Side-chain changes in a nanobody against a helix-turn-helix protein

The target was a helix-turn-helix DNA binding domain protein from an unclassified Nyceiraevirus.

Target sequence: MRQLFITDQVRRARHLTVMMHCIIVIRMATAKLLTSTQAGLLIGKSSRTVIRLIEAGEIPVLGKLDGPNGPYVIQETDVVAYIDRAKASA

Starting nanobody, numbered sequentially rather than by an antibody scheme: QVQLQESGGGLVQAGGSLRLSCAASGNIFSIYAEGWYRQAPGKEREFVASILSGGDTNYADSVKGRFTISRDNAKNTVYLQMNSLKPEDTAVYYCAVLADTRSRPDELLDYWGQGTQVTVSS

The predicted pose of the binder on its target:
Amino acid sequence: MRQLFITDQVRRARHLTVMMHCIIVIRMATAKLLTSTQAGLLIGKSSRTVIRLIEAGEIPVLGKLDGPNGPYVIQETDVVAYIDRAKASA
Amino acid sequence: QVQLQESGGGLVQAGGSLRLSCAASGNIFSIYAEGWYRQAPGKEREFVASILSGGDTNYADSVKGRFTISRDNAKNTVYLQMNSLKPEDTAVYYCAVLADTRSRPDELLDYWGQGTQVTVSS
Repeated sequence: MRQLFITDQVRRARHLTVMMHCIIVIRMATAKLLTSTQAGLLIGKSSRTVIRLIEAGEIPVLGKLDGPNGPYVIQETDVVAYIDRAKASA
Repeated sequence: QVQLQESGGGLVQAGGSLRLSCAASGNIFSIYAEGWYRQAPGKEREFVASILSGGDTNYADSVKGRFTISRDNAKNTVYLQMNSLKPEDTAVYYCAVLADTRSRPDELLDYWGQGTQVTVSS
């Protein structure tokens, strides 16, 4: 079972909206999390290309799995946003 | 929990055609993407083609216009039609699937076939 190293971003959720939405968000399926290999399947690129895009700042990440040398953890929604931006620029 | 069965590889002359198949089975809830990657000896695995659940396709530049990916949703099977084959297409071709399972919906994992050899002679 993989461990996920997540920043304190969950704790900094916007307080005003969070009180009402936190109950809803906790009960809903959370964002799907992907490795660079899995993101590559959605984008249509190799995992190496996905890593290059991450390091160039084109795709945001949540962090790395199982320590600082582990694989990147990427939200599916950020991958979809990248795909949409790439289509708009084509 | 998810098994991929590849078929259709083999030896073919340059200019020829092959059709690869990849049938997915097991405890699949939803398939998000399917695709083909290839690896020639001494090279890194490279992207070839993919098809998303919504039908959108992607191709590597080196295969555009020669290869066509398609999907039969009723059979959970994806196909790669490879035309105008060149010696540089020689590689082991791997099917890959991004999916979740009925026991763990919304936990997406990548599943890979064992690979099928495609050899294109001059």

All structures and outcomes here are model predictions, and none has been checked by experiment.

Round 1 tried Leu108Ile in the nanobody's CDR3, where the leucine lay against target Lys32 and Leu34 and made a backbone hydrogen bond to target Gln38. Predicted affinity decreased. Isoleucine kept the packing, but the hydrogen bond disappeared. Branching closer to the backbone may have shifted the loop, though the lost bond need not have been the cause. The starting sequence remained the working design.

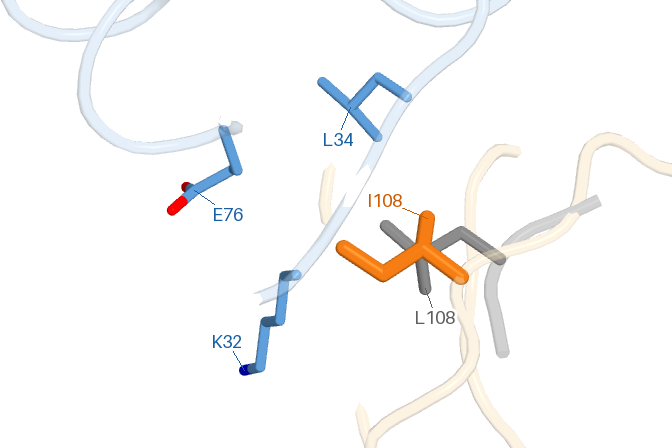
Leu108Ile near target Lys32, Leu34 and Glu76, with the old side chain in gray, the new one in orange and target residues in blue. Each close-up shows one of several predicted models, with close polar atoms joined by dashes; the discussion ignores those that don't recur across predictions.

Round 2 combined Tyr32Asp/Leu98Gly. Tyr32 in CDR1 rested on target Lys32, while Leu98 in CDR3 covered Gln38, Leu41 and Leu42 on a target helix. By the model, this variant was far less likely to bind, and it had no reliable placement on the target. Removing the leucine side chain plausibly emptied a hydrophobic contact, but its effect could not be separated from that of the new aspartate.

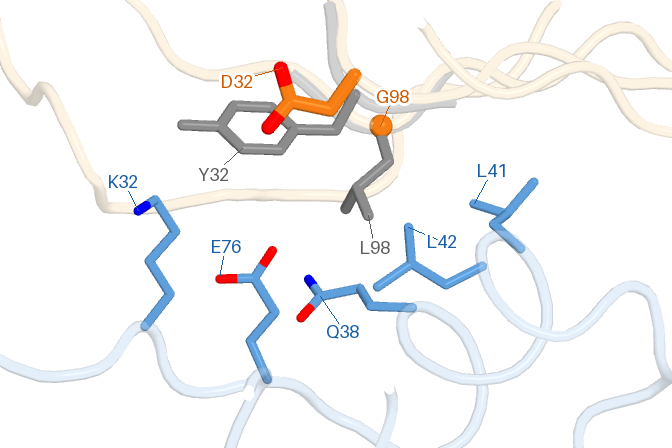
Tyr32Asp/Leu98Gly overlaid on the earlier pose, with target Lys32, Gln38, Leu41 and Leu42.

Round 3 changed the same tyrosine alone, with Tyr32His putting a smaller, more polar ring beside target Lys32. The modelled interaction stayed about as strong. Histidine hydrogen-bonded to target Glu76, and binder Asp100 gained a salt bridge to target Lys32. These gains may have offset the loss of the tyrosine's packing and of binder Leu108's backbone bond. The change was not kept.

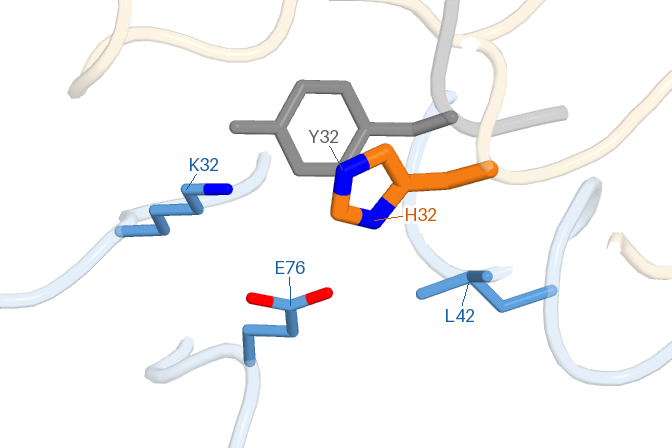
Tyr32His with target Lys32, Leu42 and Glu76.

In round 4, Val97Leu lengthened a CDR3 residue that only grazed target Leu41. The change was computed to be unfavorable. The leucine itself made little contact. Elsewhere, binder Ser50 gained a hydrogen bond to the backbone of target Leu41 and binder Trp112 met target Thr37, but binder Leu98 came off Leu41 and Leu108 lost its backbone bond. The extra bulk probably rearranged neighbors that had been better placed before.

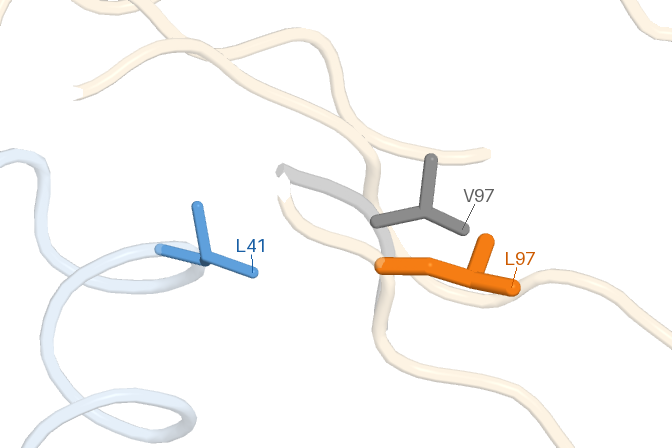
Val97Leu beside target Leu41.

Round 5 paired Gly35Val/Leu52Ile. Gly35 in CDR1 was just within reach of target Leu41, and Leu52 in CDR2 leaned on target Leu42. Predicted affinity fell sharply, and no well-defined complex emerged. Valine might have crowded the space that glycine left open, or isoleucine might have fitted Leu42 poorly.

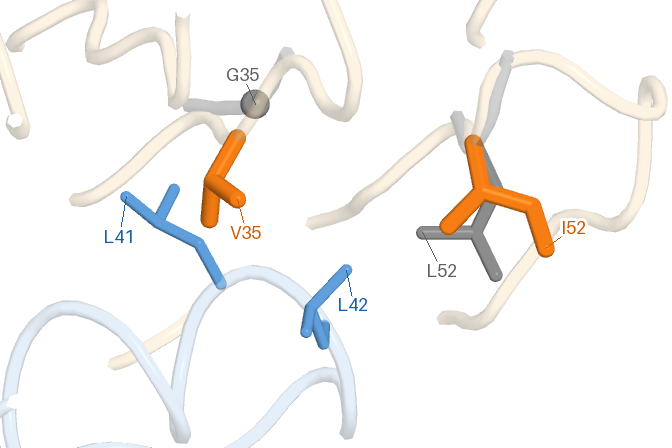
Gly35Val/Leu52Ile superimposed on the earlier pose, with target Leu41 and Leu42.

Round 6 made Ala96Pro/Asp106Glu in CDR3. Ala96 touched target Leu41, and Asp106 lay against target Lys32 in a salt bridge. The modelled interaction became much weaker, leaving the nanobody's position uncertain. Glutamate preserves the charge, whereas proline restricts the backbone and removes its amide hydrogen, so proline seemed the likelier cause, although neither was tried alone.

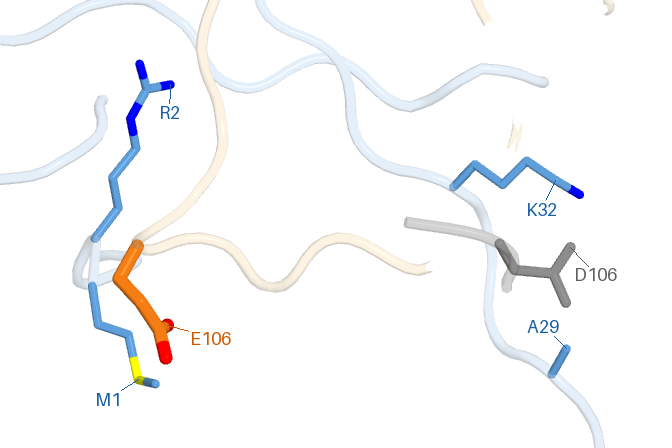
Asp106Glu overlaid on the earlier pose, near target Met1, Arg2, Ala29 and Lys32.

Round 7 introduced Gly35Phe at the CDR1 glycine that skimmed target Leu41. It was computed to be strongly unfavorable, with no dependable bound structure. Together with the earlier valine variant, this suggested that the absence of a side chain here left room for Leu41 or preserved the nanobody's own packing.

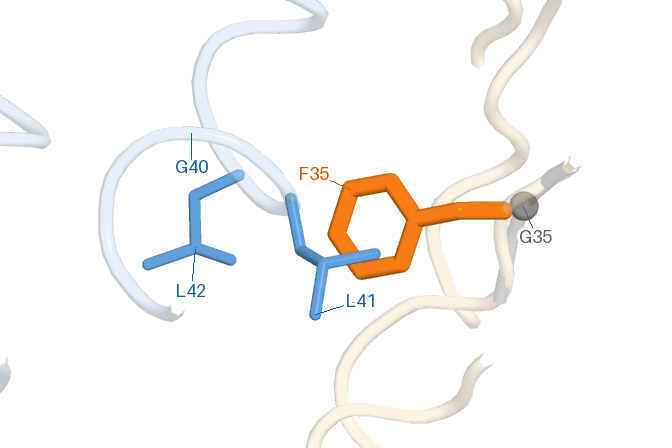
Gly35Phe placed on the earlier pose, with target Gly40, Leu41 and Leu42.

Round 8 tested Leu109Phe, at a CDR3 position in marginal contact with target Gln38. Predicted affinity was essentially unchanged, and the working design kept its leucine. The ring also only brushed Gln38, so it probably added little buried surface. Binder Leu108's backbone bond vanished here too, suggesting that it was dispensable.

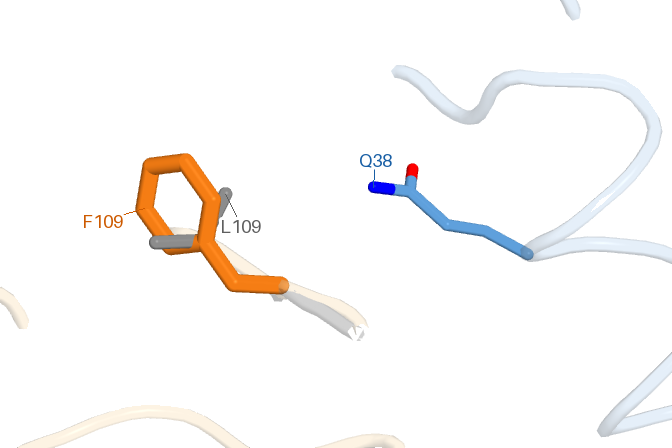
Leu109Phe near target Gln38, with the old binder overlaid on the new pose.

Round 9 brought together Asn58Asp/Asp110Val. Asn58 in CDR2 sat against target Gly44, and Asp110 in CDR3 both touched and hydrogen-bonded to target Gln38. The model made this variant much less likely to bind and could not settle on a pose. A valine side chain cannot make that hydrogen bond, and a new charge beside Gly44 could be costly to shield from water. Either might have been responsible.

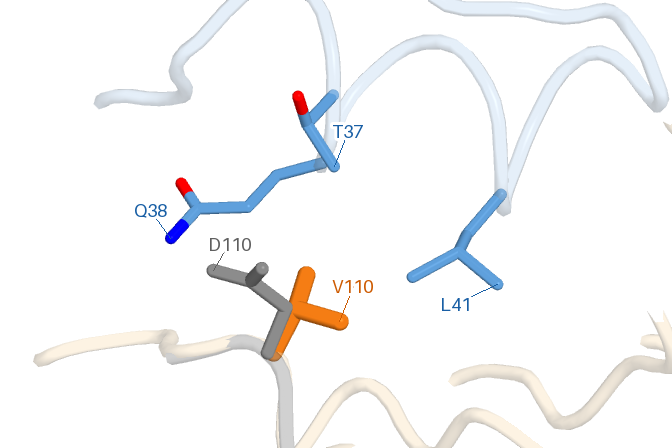
Asp110Val superimposed on the earlier pose, with target Thr37, Gln38 and Leu41.

In round 10, Leu98Ile altered only the branching of the CDR3 side chain that spanned target Gln38, Leu41 and Leu42. Predicted affinity decreased steeply, and the complex could no longer be placed reliably. Since the two residues are alike in size and hydrophobicity, this patch of helix appeared to depend on leucine's particular shape.

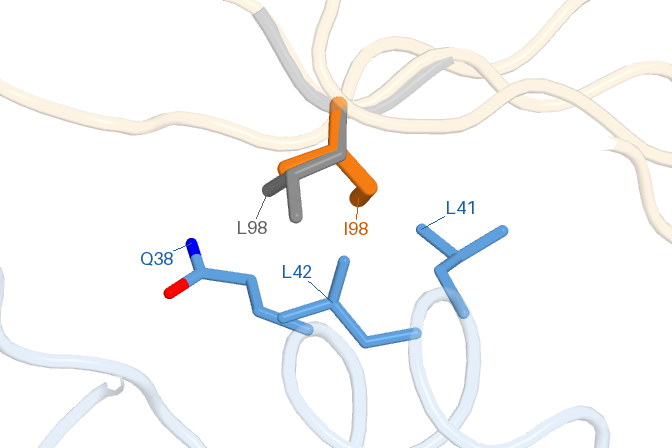
Leu98Ile overlaid on the earlier pose, with target Gln38, Leu41 and Leu42.

Round 11 tried Leu52Arg, replacing the CDR2 leucine on target Leu42 with a long, positively charged side chain. The modelled interaction got stronger, and this became the working design. Arginine still lay against Leu42, reached target Ile83, and hydrogen-bonded to the backbone of target Leu42 and Ile43. Its hydrocarbon stem probably stood in for leucine while its tip satisfied carbonyl groups exposed at the end of the helix. That apparently outweighed the nearby positive charge of target Lys87, along with the loss of binder Ala33's contact with target Leu41 and of binder Leu108's backbone bond.

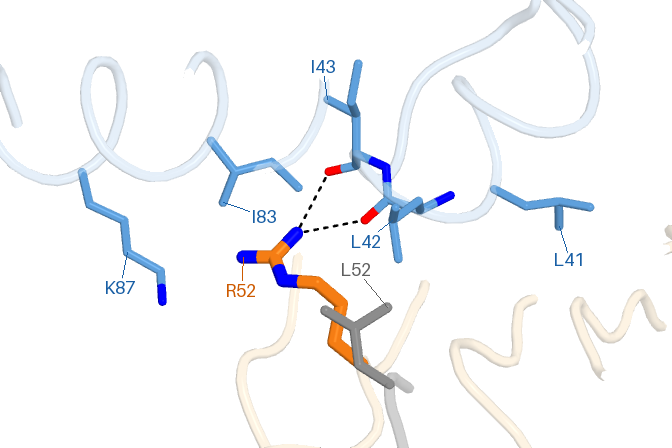
Leu52Arg among target Leu41, Leu42, Ile43, Ile83 and Lys87.

Round 12 made Arg52Tyr, putting an aromatic ring where arginine had engaged target Leu42, Ile43 and Ile83. This was computed to be highly unfavorable, and no trustworthy pose resulted. A rigid ring with a single hydroxyl presumably could not follow arginine's path to the target backbone, or fit as the smaller leucine had.

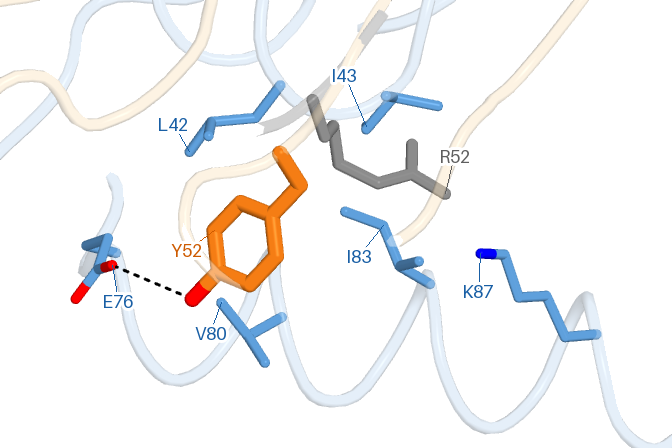
Arg52Tyr with target Leu42, Ile43, Ile83 and Lys87.

Round 13 tested Gly54Asn/Leu108Ile. Gly54 in CDR2 had no lasting contact with the target, while Leu108 still rested on target Lys32 and Leu34. By the model, binding was about as likely as before, and neither change was kept. Asn54 found no partner, and Ile108 retained the packing. Isoleucine may have cost less than in round 1 because the backbone bond was already gone, though compensation by Asn54 was also possible.

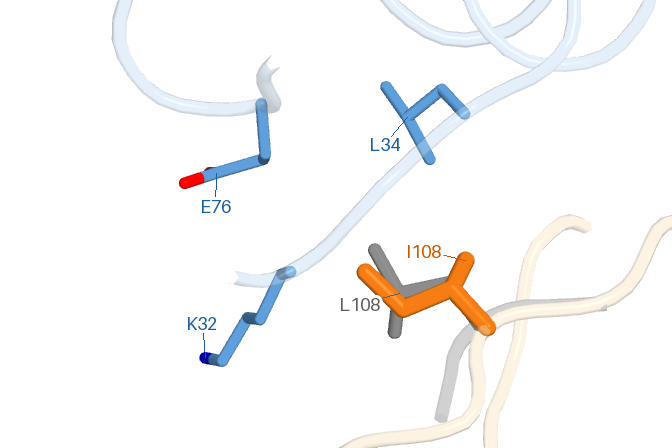
Leu108Ile beside target Lys32, Leu34 and Glu76.

Round 14 introduced Ser30Arg/Ser103Glu, in CDR1 and CDR3 respectively, where neither serine consistently touched the target. Predicted affinity increased, and both changes joined Arg52 in the working design. The contacts did not explain the gain: Glu103 had no steady partner on the target, and Arg30 came near the like charge of target Lys32. An effect on loop shape was conceivable, but neither change could be credited individually.

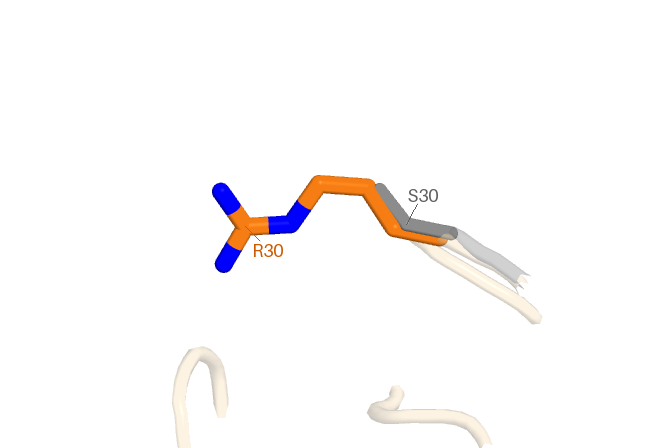
Ser30Arg, with no target residue close enough to be drawn.

Round 15 enlarged two side chains with Asp56Glu/Ala96Val. Asp56 in CDR2 formed a salt bridge with target Lys87, and Ala96 sat against target Leu41. The modelled interaction weakened greatly. Glu56 hardly reached Lys87. Val96 stayed on Leu41, joined by binder Ala33, but framework Tyr37 lost both its contact with Leu41 and its hydrogen bond to the backbone of target Lys45. Binder Arg52 also lost its bond to target Ile43. Valine may have wedged the surfaces apart, although the broken salt bridge could have mattered as much.

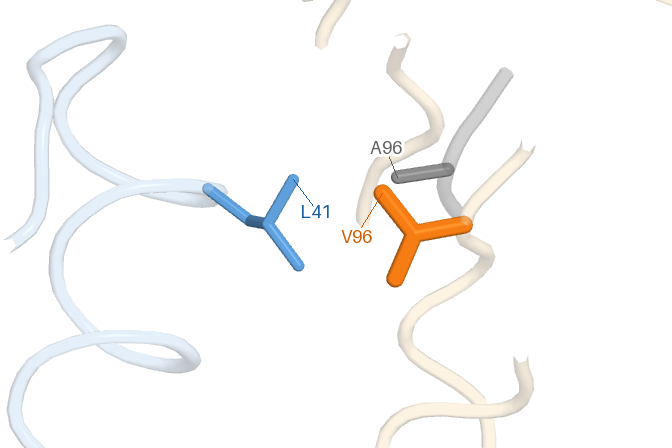
Ala96Val next to target Leu41.

In round 16, Asp106Tyr replaced the CDR3 aspartate that paired with target Lys32. The variant was less likely to bind, by the model. Tyrosine still lay against the lysine but could not form the salt bridge, and binder Tyr32 went from hydrogen-bonding with that lysine to simply touching it. Packing alone seemed a poor substitute for a complementary charge.

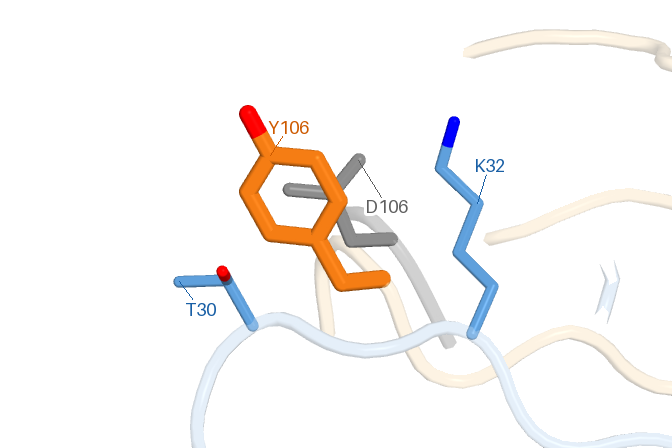
Asp106Tyr with target Thr30 and Lys32.

Round 17 combined Tyr32Asn/Arg52Lys. In the working design, Tyr32 hydrogen-bonded to target Lys32, and Arg52 to the backbone of target Leu42 and Ile43. Predicted affinity dropped a long way, with no clear bound arrangement. Lysine keeps the charge but lacks arginine's broad, flat hydrogen-bonding group, and asparagine has much less reach than tyrosine. Either or both could have contributed.

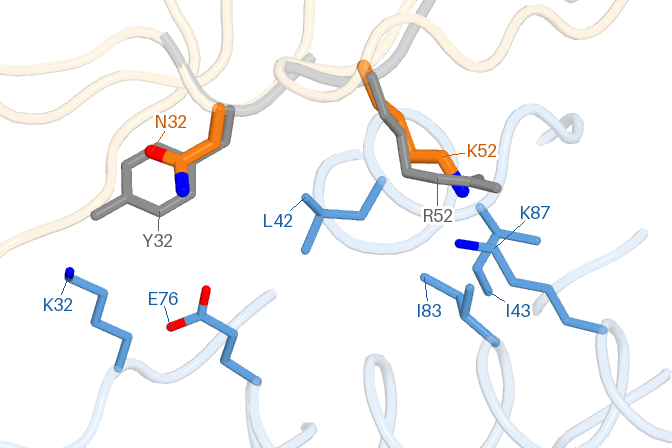
Tyr32Asn/Arg52Lys with target Lys32, Leu42, Ile43, Glu76, Ile83 and Lys87.

Round 18 tried Arg52Ile, placing a short hydrophobic residue where arginine met target Leu42, Ile43 and Ile83. The change was computed to be very unfavorable. Isoleucine touched only Leu42, giving up the backbone hydrogen bonds and Ile83. Binder Ala33 regained target Leu41, while binder Tyr32 traded its hydrogen bond to target Lys32 for packing. This supported the idea that arginine's advantage lay in its reach and polar tip.

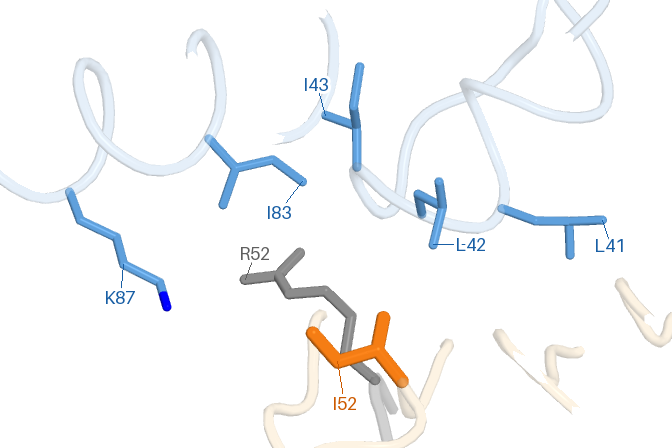
Arg52Ile among target Leu41, Leu42, Ile43, Ile83 and Lys87.

The best design overall was the one from round 14, carrying Ser30Arg/Leu52Arg/Ser103Glu. By the model, it was far more likely to bind than the starting nanobody, and its interface was predicted with confidence.

Final sequence: QVQLQESGGGLVQAGGSLRLSCAASGNIFRIYAEGWYRQAPGKEREFVASIRSGGDTNYADSVKGRFTISRDNAKNTVYLQMNSLKPEDTAVYYCAVLADTRERPDELLDYWGQGTQVTVSS

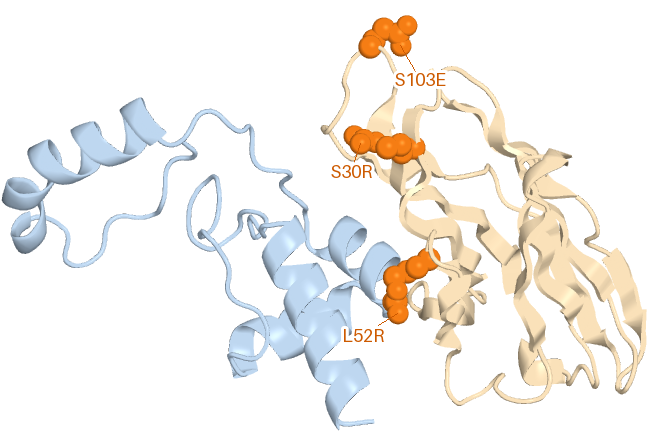
The whole final complex, with the target in pale blue, the binder in pale orange and the side chains that differ from the start as orange spheres.

The predictions favored a binder that fitted closely around the target helix bearing Gln38, Leu41 and Leu42. On the nanobody, that meant leucine rather than isoleucine at 98, glycine at 35, valine at 97 and probably a small alanine at 96. At 52, arginine was the best residue tried, combining packing against target Leu42 and Ile83 with hydrogen bonds to the end of the helix.

Around that center, the favored design met the target's positive charges with acids: binder Asp106 with Lys32, Asp56 with Lys87, and Glu44 with Arg48, though only Asp106 was tested alone. Binder Asp110 hydrogen-bonded to target Gln38, Tyr32 and Leu108 flanked target Lys32, and the unchanged framework aromatics Tyr37 and Phe47 covered target Leu41, Gly44 and Lys45. Binder Arg30 and Glu103 were favored as a pair, for reasons that remained unclear. The predictions argued against adding bulk near target Leu41, removing the charge at binder position 106, or assuming that a chemically similar side chain would fit equally well.